The target was an HPr domain-containing protein from Fictibacillus: MKTYFLLPGKMESRRIQNMVYKANEFEQCQIFIEYNDIRLNAKSFLSMSLLTGAEGLCCLHANGKDSREAIEKMRAVCTTAM

The starting antibody Fv, numbered sequentially along its heavy (H:) and light (L:) chains, was: VH: QVQLQESGPGLVKPSETLSLTCTVSGGSVNSSNDFWGWIRQPPGKGLEWIGSIYGRGYTKYNPSLKSRVTISVDTSKNQFSLKMNSMTAADTAVYYCARDENTGGGYYRPLDEDPFVYWGQGTLVTVSS VL: QSALTQPPSVSGAPGQRVAISCTGSSANNGGMIAAHWYQQLPRTAPKLLIYGGNKRHSGVPDRFSGSQSGTSASLVITGLQPEDEADYFCQSWDLDLFNIVFGTGTKVTVL

Predicted complex (target, then binder):
Amino acid sequence: MKTYFLLPGKMESRRIQNMVYKANEFEQCQIFIEYNDIRLNAKSFLSMSLLTGAEGLCCLHANGKDSREAIEKMRAVCTTAM
Amino acid sequence: QVQLQESGPGLVKPSETLSLTCTVSGGSVNSSNDFWGWIRQPPGKGLEWIGSIYGRGYTKYNPSLKSRVTISVDTSKNQFSLKMNSMTAADTAVYYCARDENTGGGYYRPLDEDPFVYWGQGTLVTVSS
Amino acid sequence: QSALTQPPSVSGAPGQRVAISCTGSSANNGGMIAAHWYQQLPRTAPKLLIYGGNKRHSGVPDRFSGSQSGTSASLVITGLQPEDEADYFCQSWDLDLFNIVFGTGTKVTVL
């Protein structure tokens, strides 16, 4: 399952950390973010740190159990005020 | 299997720039999913991560070294390289190149960070006048 | 930045059990530690032993095991053998800087 969404503004380290923590709650689901021709493991702090300062369109992928909920929760974390 | 080999000078004068190259065989340096890293070890001491390059140009550096480090990729030679400016005696170390590998696949695990699975043999760089 | 704290050395007789701790500083936010462990034999490159806190890399004997709790990780060697005499390093991350951090290293001596 995949969806496109706009990053709400320049990505900050706290928001990236919260996205990684949320992704790791879905132990039976693989979660990736595609941004500017690069595919990032959403469960990896090092990979996701490459989103620092990113803005604009990205694609969120979730494959496995509870993939719809994973996409919904990940999008919510990205849009929630920190 | 992926193999890594460091090459470059074993001796560098103080204040000069270190330039090392890691030659990759048995795999492509142009992989979009791997981190290619440089790690160093002063004689008799611990390991220090210098930095890594991801895909074709995304880099992450150790903050303590960031101001003087550049890591780059040469896809035509299947190599990645380290440049470190302003070398001092404290920079004397064995320098390793390494590649991570996704060992868990990202499924059914808390926190999925990739370990360094492939390491070069290391090259000693001495900074001395 | 901050290193992960390991004991400088541990020792044991052949067949004994040794444990090596790896303790995070402020950079390890509890509950997210999935430490990697490397063995370094004299004058060789590090070799991956344990990844993700408790998974053995291919070819690693089952006498090596890893565990983690809170901000700490542990490597345990049971049935200690002479060839286990080496330096052992843990690896984790500084979550504020998104940076890779190694432990201070532990020398295992086989008596």
């Amino acid at each position: 399952m995949k969806t496109y969404f706009l990053l709400p503004g320049k990505m900050e380290s706290r928001r990236i950390q919260n996205m990684v923590y949320k992704a790791n709650e879905f132990e039976q689901c693989q979660i990736f973010i595609e941004y500017n021709d690069i595919r990032l493991n959403a469960k990896s702090f090092l990979s996701m740190s490459l989103l620092t300062g990113a803005e604009g369109l990205c694609c969120l992928h979730a494959n496995g159990k509870d993939s719809r909920e994973a996409i919904e929760k990940m999008r919510a974390v990205c849009t929630t005020a920190m | 299997q992926v193999q890594l080999q460091e090459s470059g000078p074993g001796l560098v004068k103080p204040s000069e720039t270190l330039s090392l190259t890691c030659t990759v065989s048995g795999g492509s340096v142009n992989s979009s999913n791997d981190f290619w890293g440089w790690i160093r070890q002063p004689p008799g001491k611990g390991l220090e991560w210098i930095g890594s390059i991801y895909g074709r140009g995304y880099t992450k550096y150790n903050p303590s070294l960031k101001s003087r480090v550049t890591i780059s990729v040469d896809t035509s030679k299947n190599q990645f390289s380290l440049k470190m400016n302003s070398m001092t005696a404290a920079d004397t170390a064995v320098y390793y190149c390494a590649r991570d590998e996704n060992t868990g696949g990202g499924y059914y695990r808390p926190l999925d960070e990739d370990p360094f699975v492939y390491w070069g043999q290391g090259t000693l760089v001495t900074v001395s006048s | 930045q901050s290193a992960l704290t390991q004991p400088p050395s541990v020792s044991g007789a052949p067949g004994q059990r040794v444990a090596i701790s790896c303790t995070g500083s402020s950079a390890n936010n509890g509950g997210m530690i999935a430490a990697h462990w490397y063995q370094q034999l004299p004058r060789t490159a590090p070799k991956l032993l344990i990844y993700g806190g408790n998974k053995r890399h291919s070819g690693v004997p089952d006498r090596f095991s890893g565990s983690q709790s809170g901000t700490s990780a542990s490597l345990v060697i049971t049935g200690l053998q002479p060839e286990d005499e080496a330096d052992y390093f843990c690896q984790s991350w500084d979550l504020d800087l998104f940076n890779i951090v190694f432990g201070t290293g532990t020398k295992v001596t086989v008596l």

All structures and binding changes here were computed by a prediction model, not measured.

## Trial 1

For H:F35K, H:Y58L, H:N102S and H:Y107F together, predicted binding was lower than for the starting design, the first template. H:F35 had packed on the target's L46 and S47, H:Y58 on I38 and L50, and H:Y107 on C29 and Q30 (target residues carry no prefix). The variant had no reliable pose, but a charged lysine plausibly suited the leucine surface poorly.

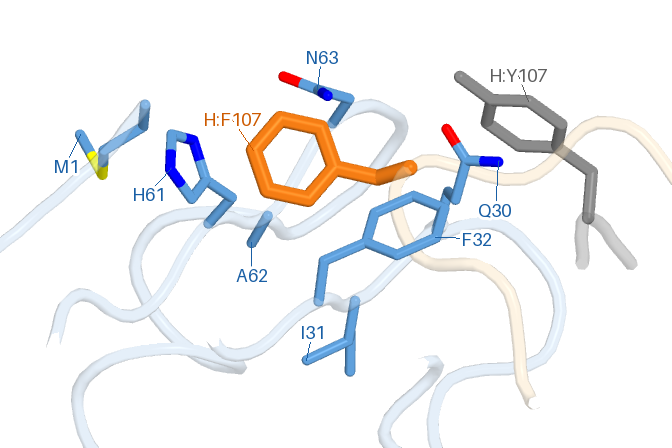
H:Y107F, overlaid on the earlier pose near target Q30 and I31, with the old side chain gray, the new orange and target residues blue. In every panel, a dashed line is a polar contact in that particular model; the discussion ignores those that don't recur across predictions.

## Trial 2

Compared with the template, the binder carrying H:D112E, L:L95F, L:F98Y and L:I100G lost predicted affinity. H:D112 had hydrogen-bonded to N41 and K43, while L:L95 and L:F98 in CDR-L3 lay against helical Q17 and F45. Larger side chains may have crowded these sites, though no dependable pose emerged to show it.

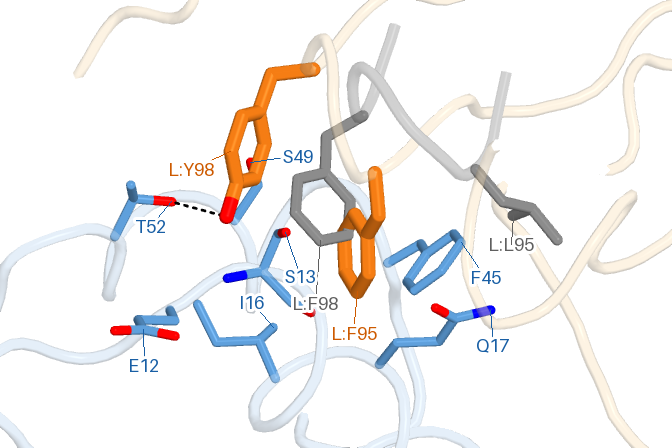
L:F98Y and L:L95F near target I16, Q17 and F45.

## Trial 3

The verdict on H:G106S, H:Y107R and L:M32G was essentially unchanged predicted binding. CDR-H3 gave up its hold on C29, Q30 and K43, and both new heavy-chain residues only grazed E27. A new bond from the H:D112 backbone to N24 may have compensated.

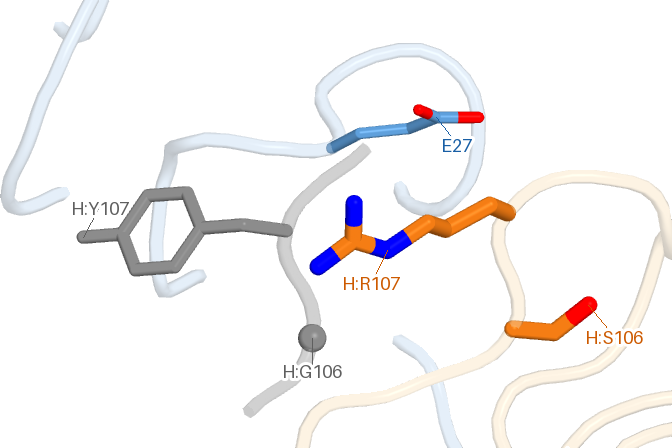
H:Y107R and H:G106S beside target E27, with the old binder overlaid on the new pose.

## Trial 4

H:Y58R, H:L111N, L:L95T and L:D96N left the binder probably indistinguishable from the template in predicted binding. The polar residues at H:111 and L:95 abandoned F45, and H:R58 kept I38 but not L50. The pose shifted, with new backbone bonds from H:T103 to Q30 and H:G104 to I31 apparently offsetting the losses.

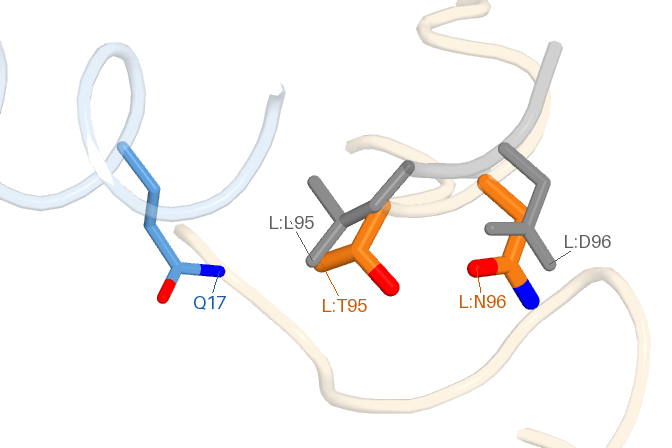
L:L95T and L:D96N beside target Q17, with the old binder overlaid on the new pose.

## Trial 5

For H:Y54G, H:G106S, H:Y107W and L:M32E, predicted binding fell. H:Y54 in CDR-H2 had covered I38, L40 and L50 and hydrogen-bonded to the R39 backbone. Glycine has no side chain to do either, a plausible cost, although the variant could not be placed with confidence.

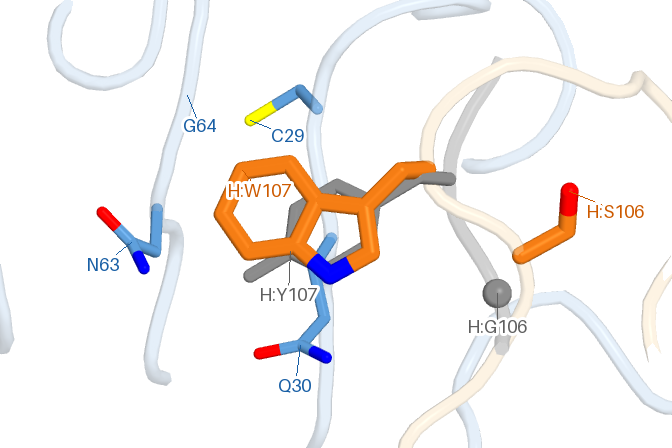
H:Y107W and H:G106S near target C29 and Q30.

## Trial 6

Against the template, L:M32F alone showed no clear change in predicted affinity. This CDR-L1 methionine had made no stable contact, and the variant's pose was too uncertain to say whether phenylalanine found one.

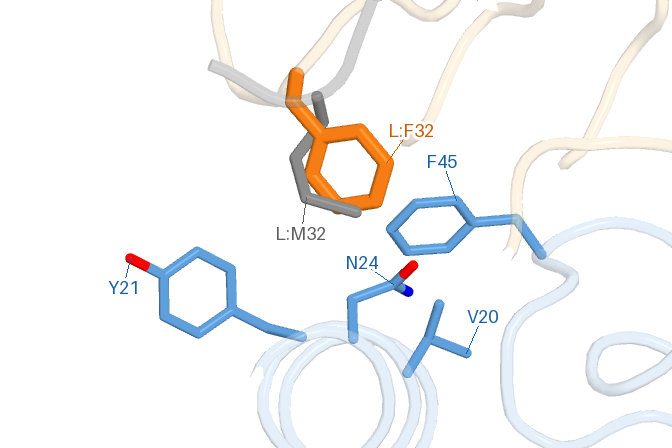
L:M32F near target Y21, N24 and F45.

## Trial 7

The verdict on H:K60W, H:R109L, L:N29F and L:L95F was reduced predicted binding. H:K60 had rested on L46 and L:L95 on F45, while the other two only brushed the target. Bulky rings may not have fitted, but without a trustworthy pose the cause stayed open.

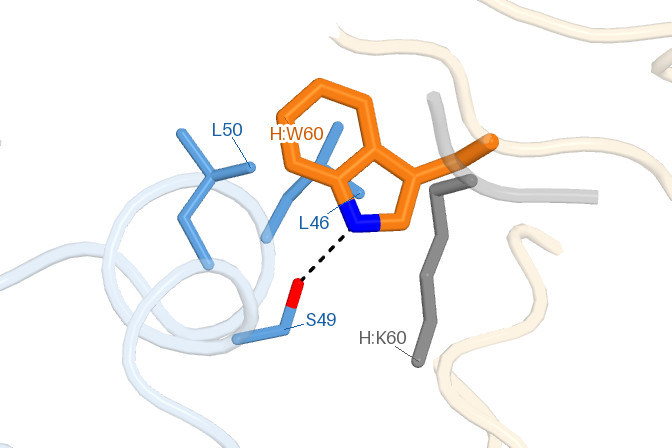
H:K60W near target L46, S49 and L50.

## Trial 8

With H:P110G, L:N29I and L:I33L, the binder was predicted to be far tighter, and it became the template. Proline had only skimmed N24, whereas H:G110 hydrogen-bonded to it through the backbone. Glycine frees an amide and allows conformations that proline forbids, which may have let CDR-H3 resettle. H:D112 released N41 and K43, while H:N102 bonded to N41 and H:D114 to S44.

In the light chain, L:L33 packed on F45, which isoleucine had not steadily reached, and the L:G31 backbone bonded to Y21. L:I29 made no lasting contact. No replacement was tested alone, so the credit belonged to the set.

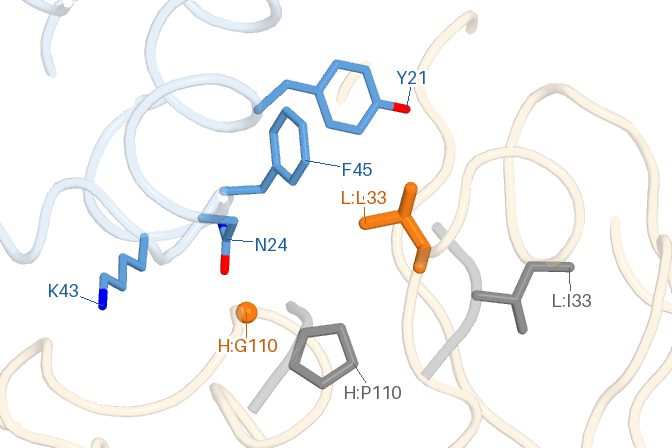
H:P110G and L:I33L near target N24 and F45, with the old binder overlaid on the new pose.

## Trial 9

For H:Y54H, H:Y58R, H:G106S and H:D112S, predicted binding was lower. Histidine lost the tyrosine's contacts with R39 and L40, though it and H:R58 both packed on I38 and L50. H:S112 reached F45, but H:S106 lacked the glycine's backbone bond to K43, and L:I100 left L46. These losses may have outweighed the new packing.

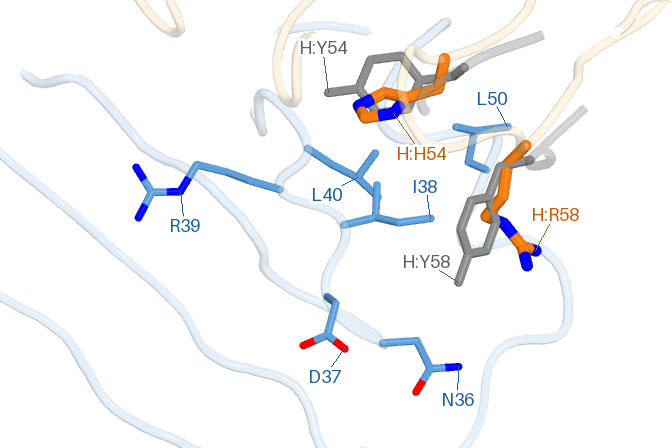
H:Y54H and H:Y58R near target I38, R39, L40 and L50.

## Trial 10

Compared with the template, the binder carrying H:F35I, H:R109T and L:G31Y showed a large loss of predicted affinity. The H:F35 ring in CDR-H1 had spanned L46, S47 and L50, and L:G31 had approached Y21 closely enough for a backbone bond. Isoleucine may have covered too little and tyrosine needed too much room, but no credible pose was available to check.

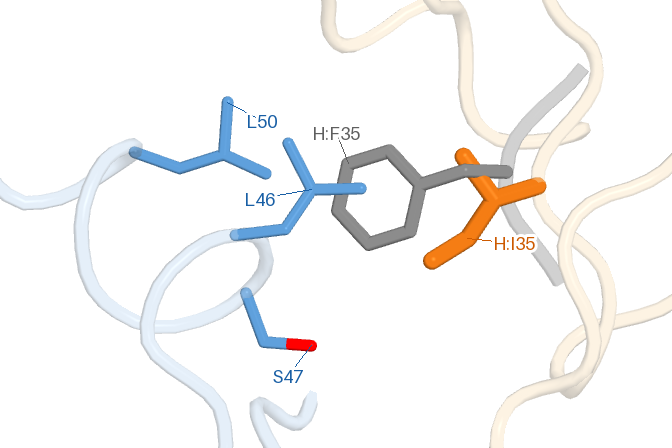
H:F35I, overlaid on the earlier pose beside target L46, S47 and L50.

## Trial 11

The verdict on H:Y54H, H:Y58R, H:N102D and H:G104T was improved predicted binding, and all four entered the template. H:H54 and H:R58 again packed on I38 and L50, and this time the arginine also hydrogen-bonded to the L50 backbone. Arginine can lay its aliphatic stem on a hydrophobic patch while its tip reaches a carbonyl.

H:D102 kept the bond to N41 but not to S47, H:T104 made no steady contact, and L:W93 and L:L95 gained bonds to Q17. The same CDR-H2 pair had appeared in trial 9, so its value seemed to depend on the accompanying replacements.

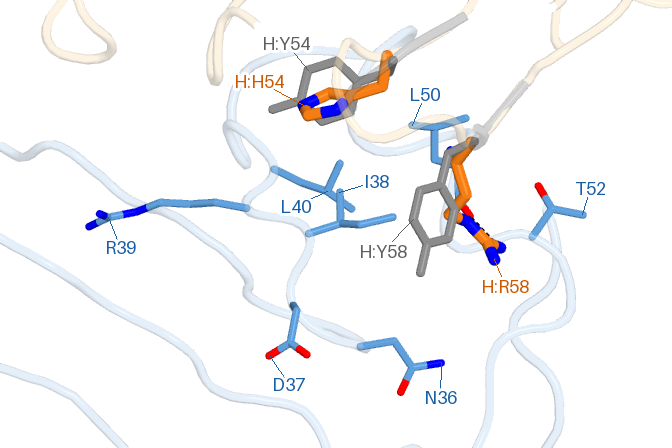
H:Y58R and H:Y54H near target I38, L50 and T52.

## Trial 12

H:D112S alone was predicted to be tighter and was carried forward. Aspartate had merely packed on F45, whereas serine formed a backbone-to-backbone hydrogen bond with it. A small, neutral side chain probably let the loop settle closer beside this aromatic residue. H:L111 gained V20 and H:Y108 gained a backbone bond to E27, although the salt bridge from H:R109 to E27 and a bond from H:D114 to S44 were lost.

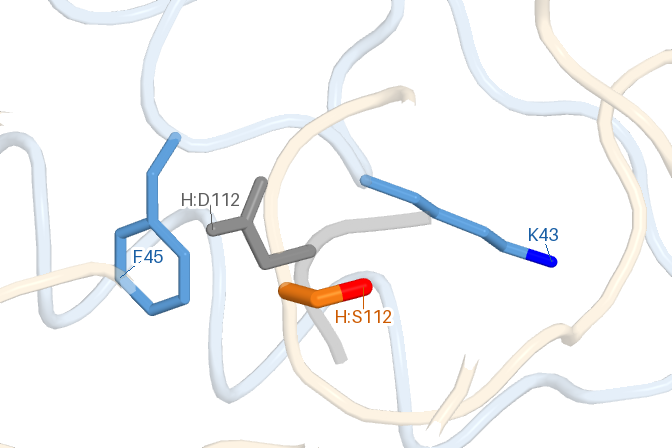
H:D112S beside target K43 and F45.

## Trial 13

For H:G106L, H:S112Y, H:E113T and H:D114N, predicted binding was far lower. H:Y112 kept the F45 backbone bond and added packing on Y21 and N24. However, H:L106 traded the K43 bond for packing on Q30, H:T113 nearly left L46, and H:N114 lost the bonds to N41 and S44. Extra bulk apparently could not make up for the loop's hydrogen bonds.

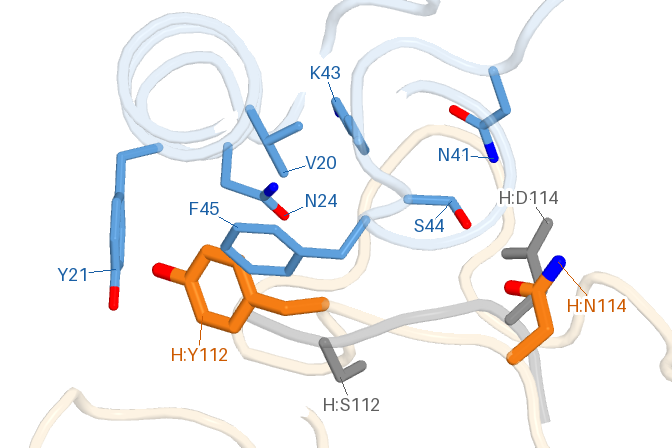
H:S112Y and H:D114N near target Y21, N24, N41, S44 and F45.

## Trial 14

Against the template, the binder carrying H:F35N, H:S112K and L:L33Y lost much of its predicted affinity. Asparagine bonded to S47 but gave up the ring's packing on L40, L46 and L50. H:K112 lost the F45 backbone bond, while L:Y33 still packed on F45. The two heavy-chain replacements were therefore the likelier causes.

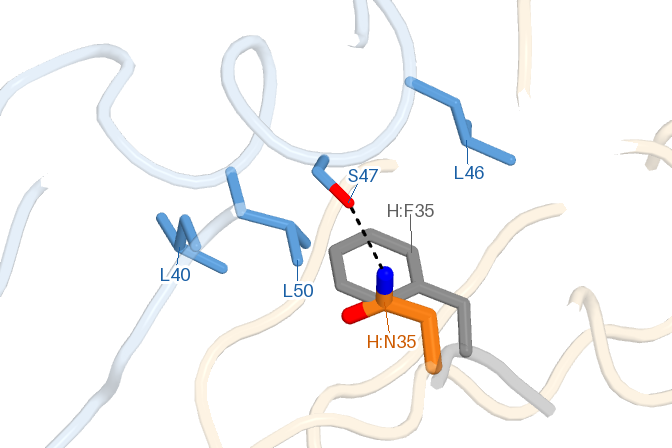
H:F35N beside target L40, L46, S47 and L50.

## Trial 15

The verdict on H:Y107F alone was reduced predicted binding. Phenylalanine packed on Q28, C29 and Q30 just as tyrosine had, so local contacts did not explain the result. Farther along the loop, H:S112 and H:D114 lost their backbone bonds to F45 and S44, suggesting that the hydroxyl helped indirectly.

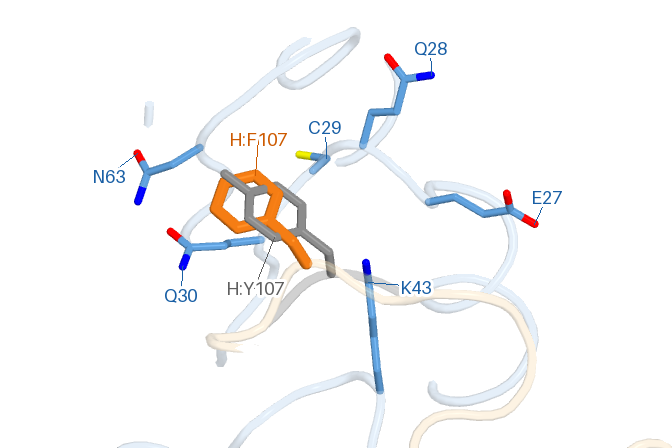
H:Y107F beside target Q28, C29 and Q30.

## Trial 16

H:N33Q alone was predicted to be looser than the template. Both amides only grazed R39. Elsewhere, H:E113 gained F45, while H:L111 lost V20 and H:D114 its bond to S44. How a slightly longer CDR-H1 side chain would cause this was unclear.

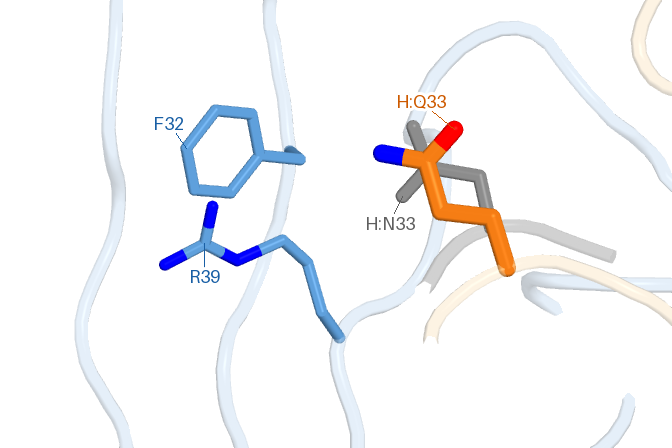
H:N33Q near target F32 and R39.

## Trial 17

For H:D102L, H:Y107N, H:S112D and L:L95G, predicted binding was far lower. Leucine could not keep the hydrogen bond to N41, H:N107 left Q28 through Q30, and H:D112 exchanged the F45 backbone bond for one to N24, reversing the replacement from trial 12. L:G95 retained its backbone bond to Q17 but no longer packed on Y21 or F45. Several anchors went at once, which probably accounted for the size of the drop.

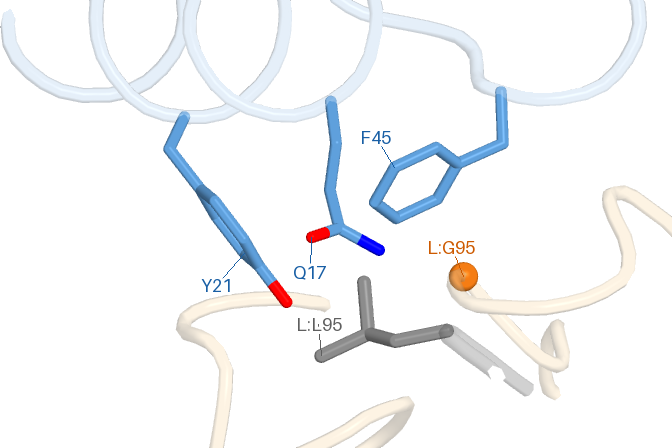
L:L95G beside target Q17, Y21 and F45.

## What the predictions favored

The best design was the template from trial 12, predicted to bind far better than the start and with a confidently modelled interface. It carried H:Y54H, H:Y58R, H:N102D, H:G104T, H:P110G, H:D112S, L:N29I and L:I33L: VH: QVQLQESGPGLVKPSETLSLTCTVSGGSVNSSNDFWGWIRQPPGKGLEWIGSIHGRGRTKYNPSLKSRVTISVDTSKNQFSLKMNSMTAADTAVYYCARDEDTTGGYYRGLSEDPFVYWGQGTLVTVSS VL: QSALTQPPSVSGAPGQRVAISCTGSSANIGGMLAAHWYQQLPRTAPKLLIYGGNKRHSGVPDRFSGSQSGTSASLVITGLQPEDEADYFCQSWDLDLFNIVFGTGTKVTVL

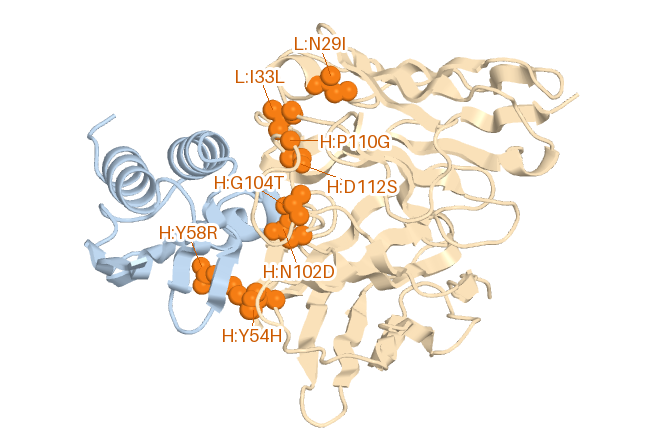
The final complex, with the target pale blue, the binder pale orange and side chains that differ from the start as orange spheres.

The predictions favored hydrophobic cover for the target's exposed nonpolar residues. H:F35 supplied an aromatic ring over L40, L46 and L50, flanked by H:H54 and H:R58 on I38 and L50. Leucines at H:111, L:33 and L:95 gathered around F45 with L:W93, and L:F98 lay along the helix from S13 to Q17.

Along the target's polar strands and loops, they favored a CDR-H3 able to make backbone hydrogen bonds, with glycines at H:105 and H:106 for Q30 and K43, and a small, neutral serine at H:112 for F45. The best design also had glycine in place of proline at H:110, aspartates at H:102 and H:114 for N41, and tyrosines at H:107 and H:108 against E27 through Q30.

Single replacements argued against aspartate at H:112, phenylalanine at H:107 and glutamine at H:33. Combined replacements argued, less directly, against removing the H:F35 ring, putting bulky residues at H:106, H:112 or L:31, and giving up the hydrogen bonds to N41 and S44.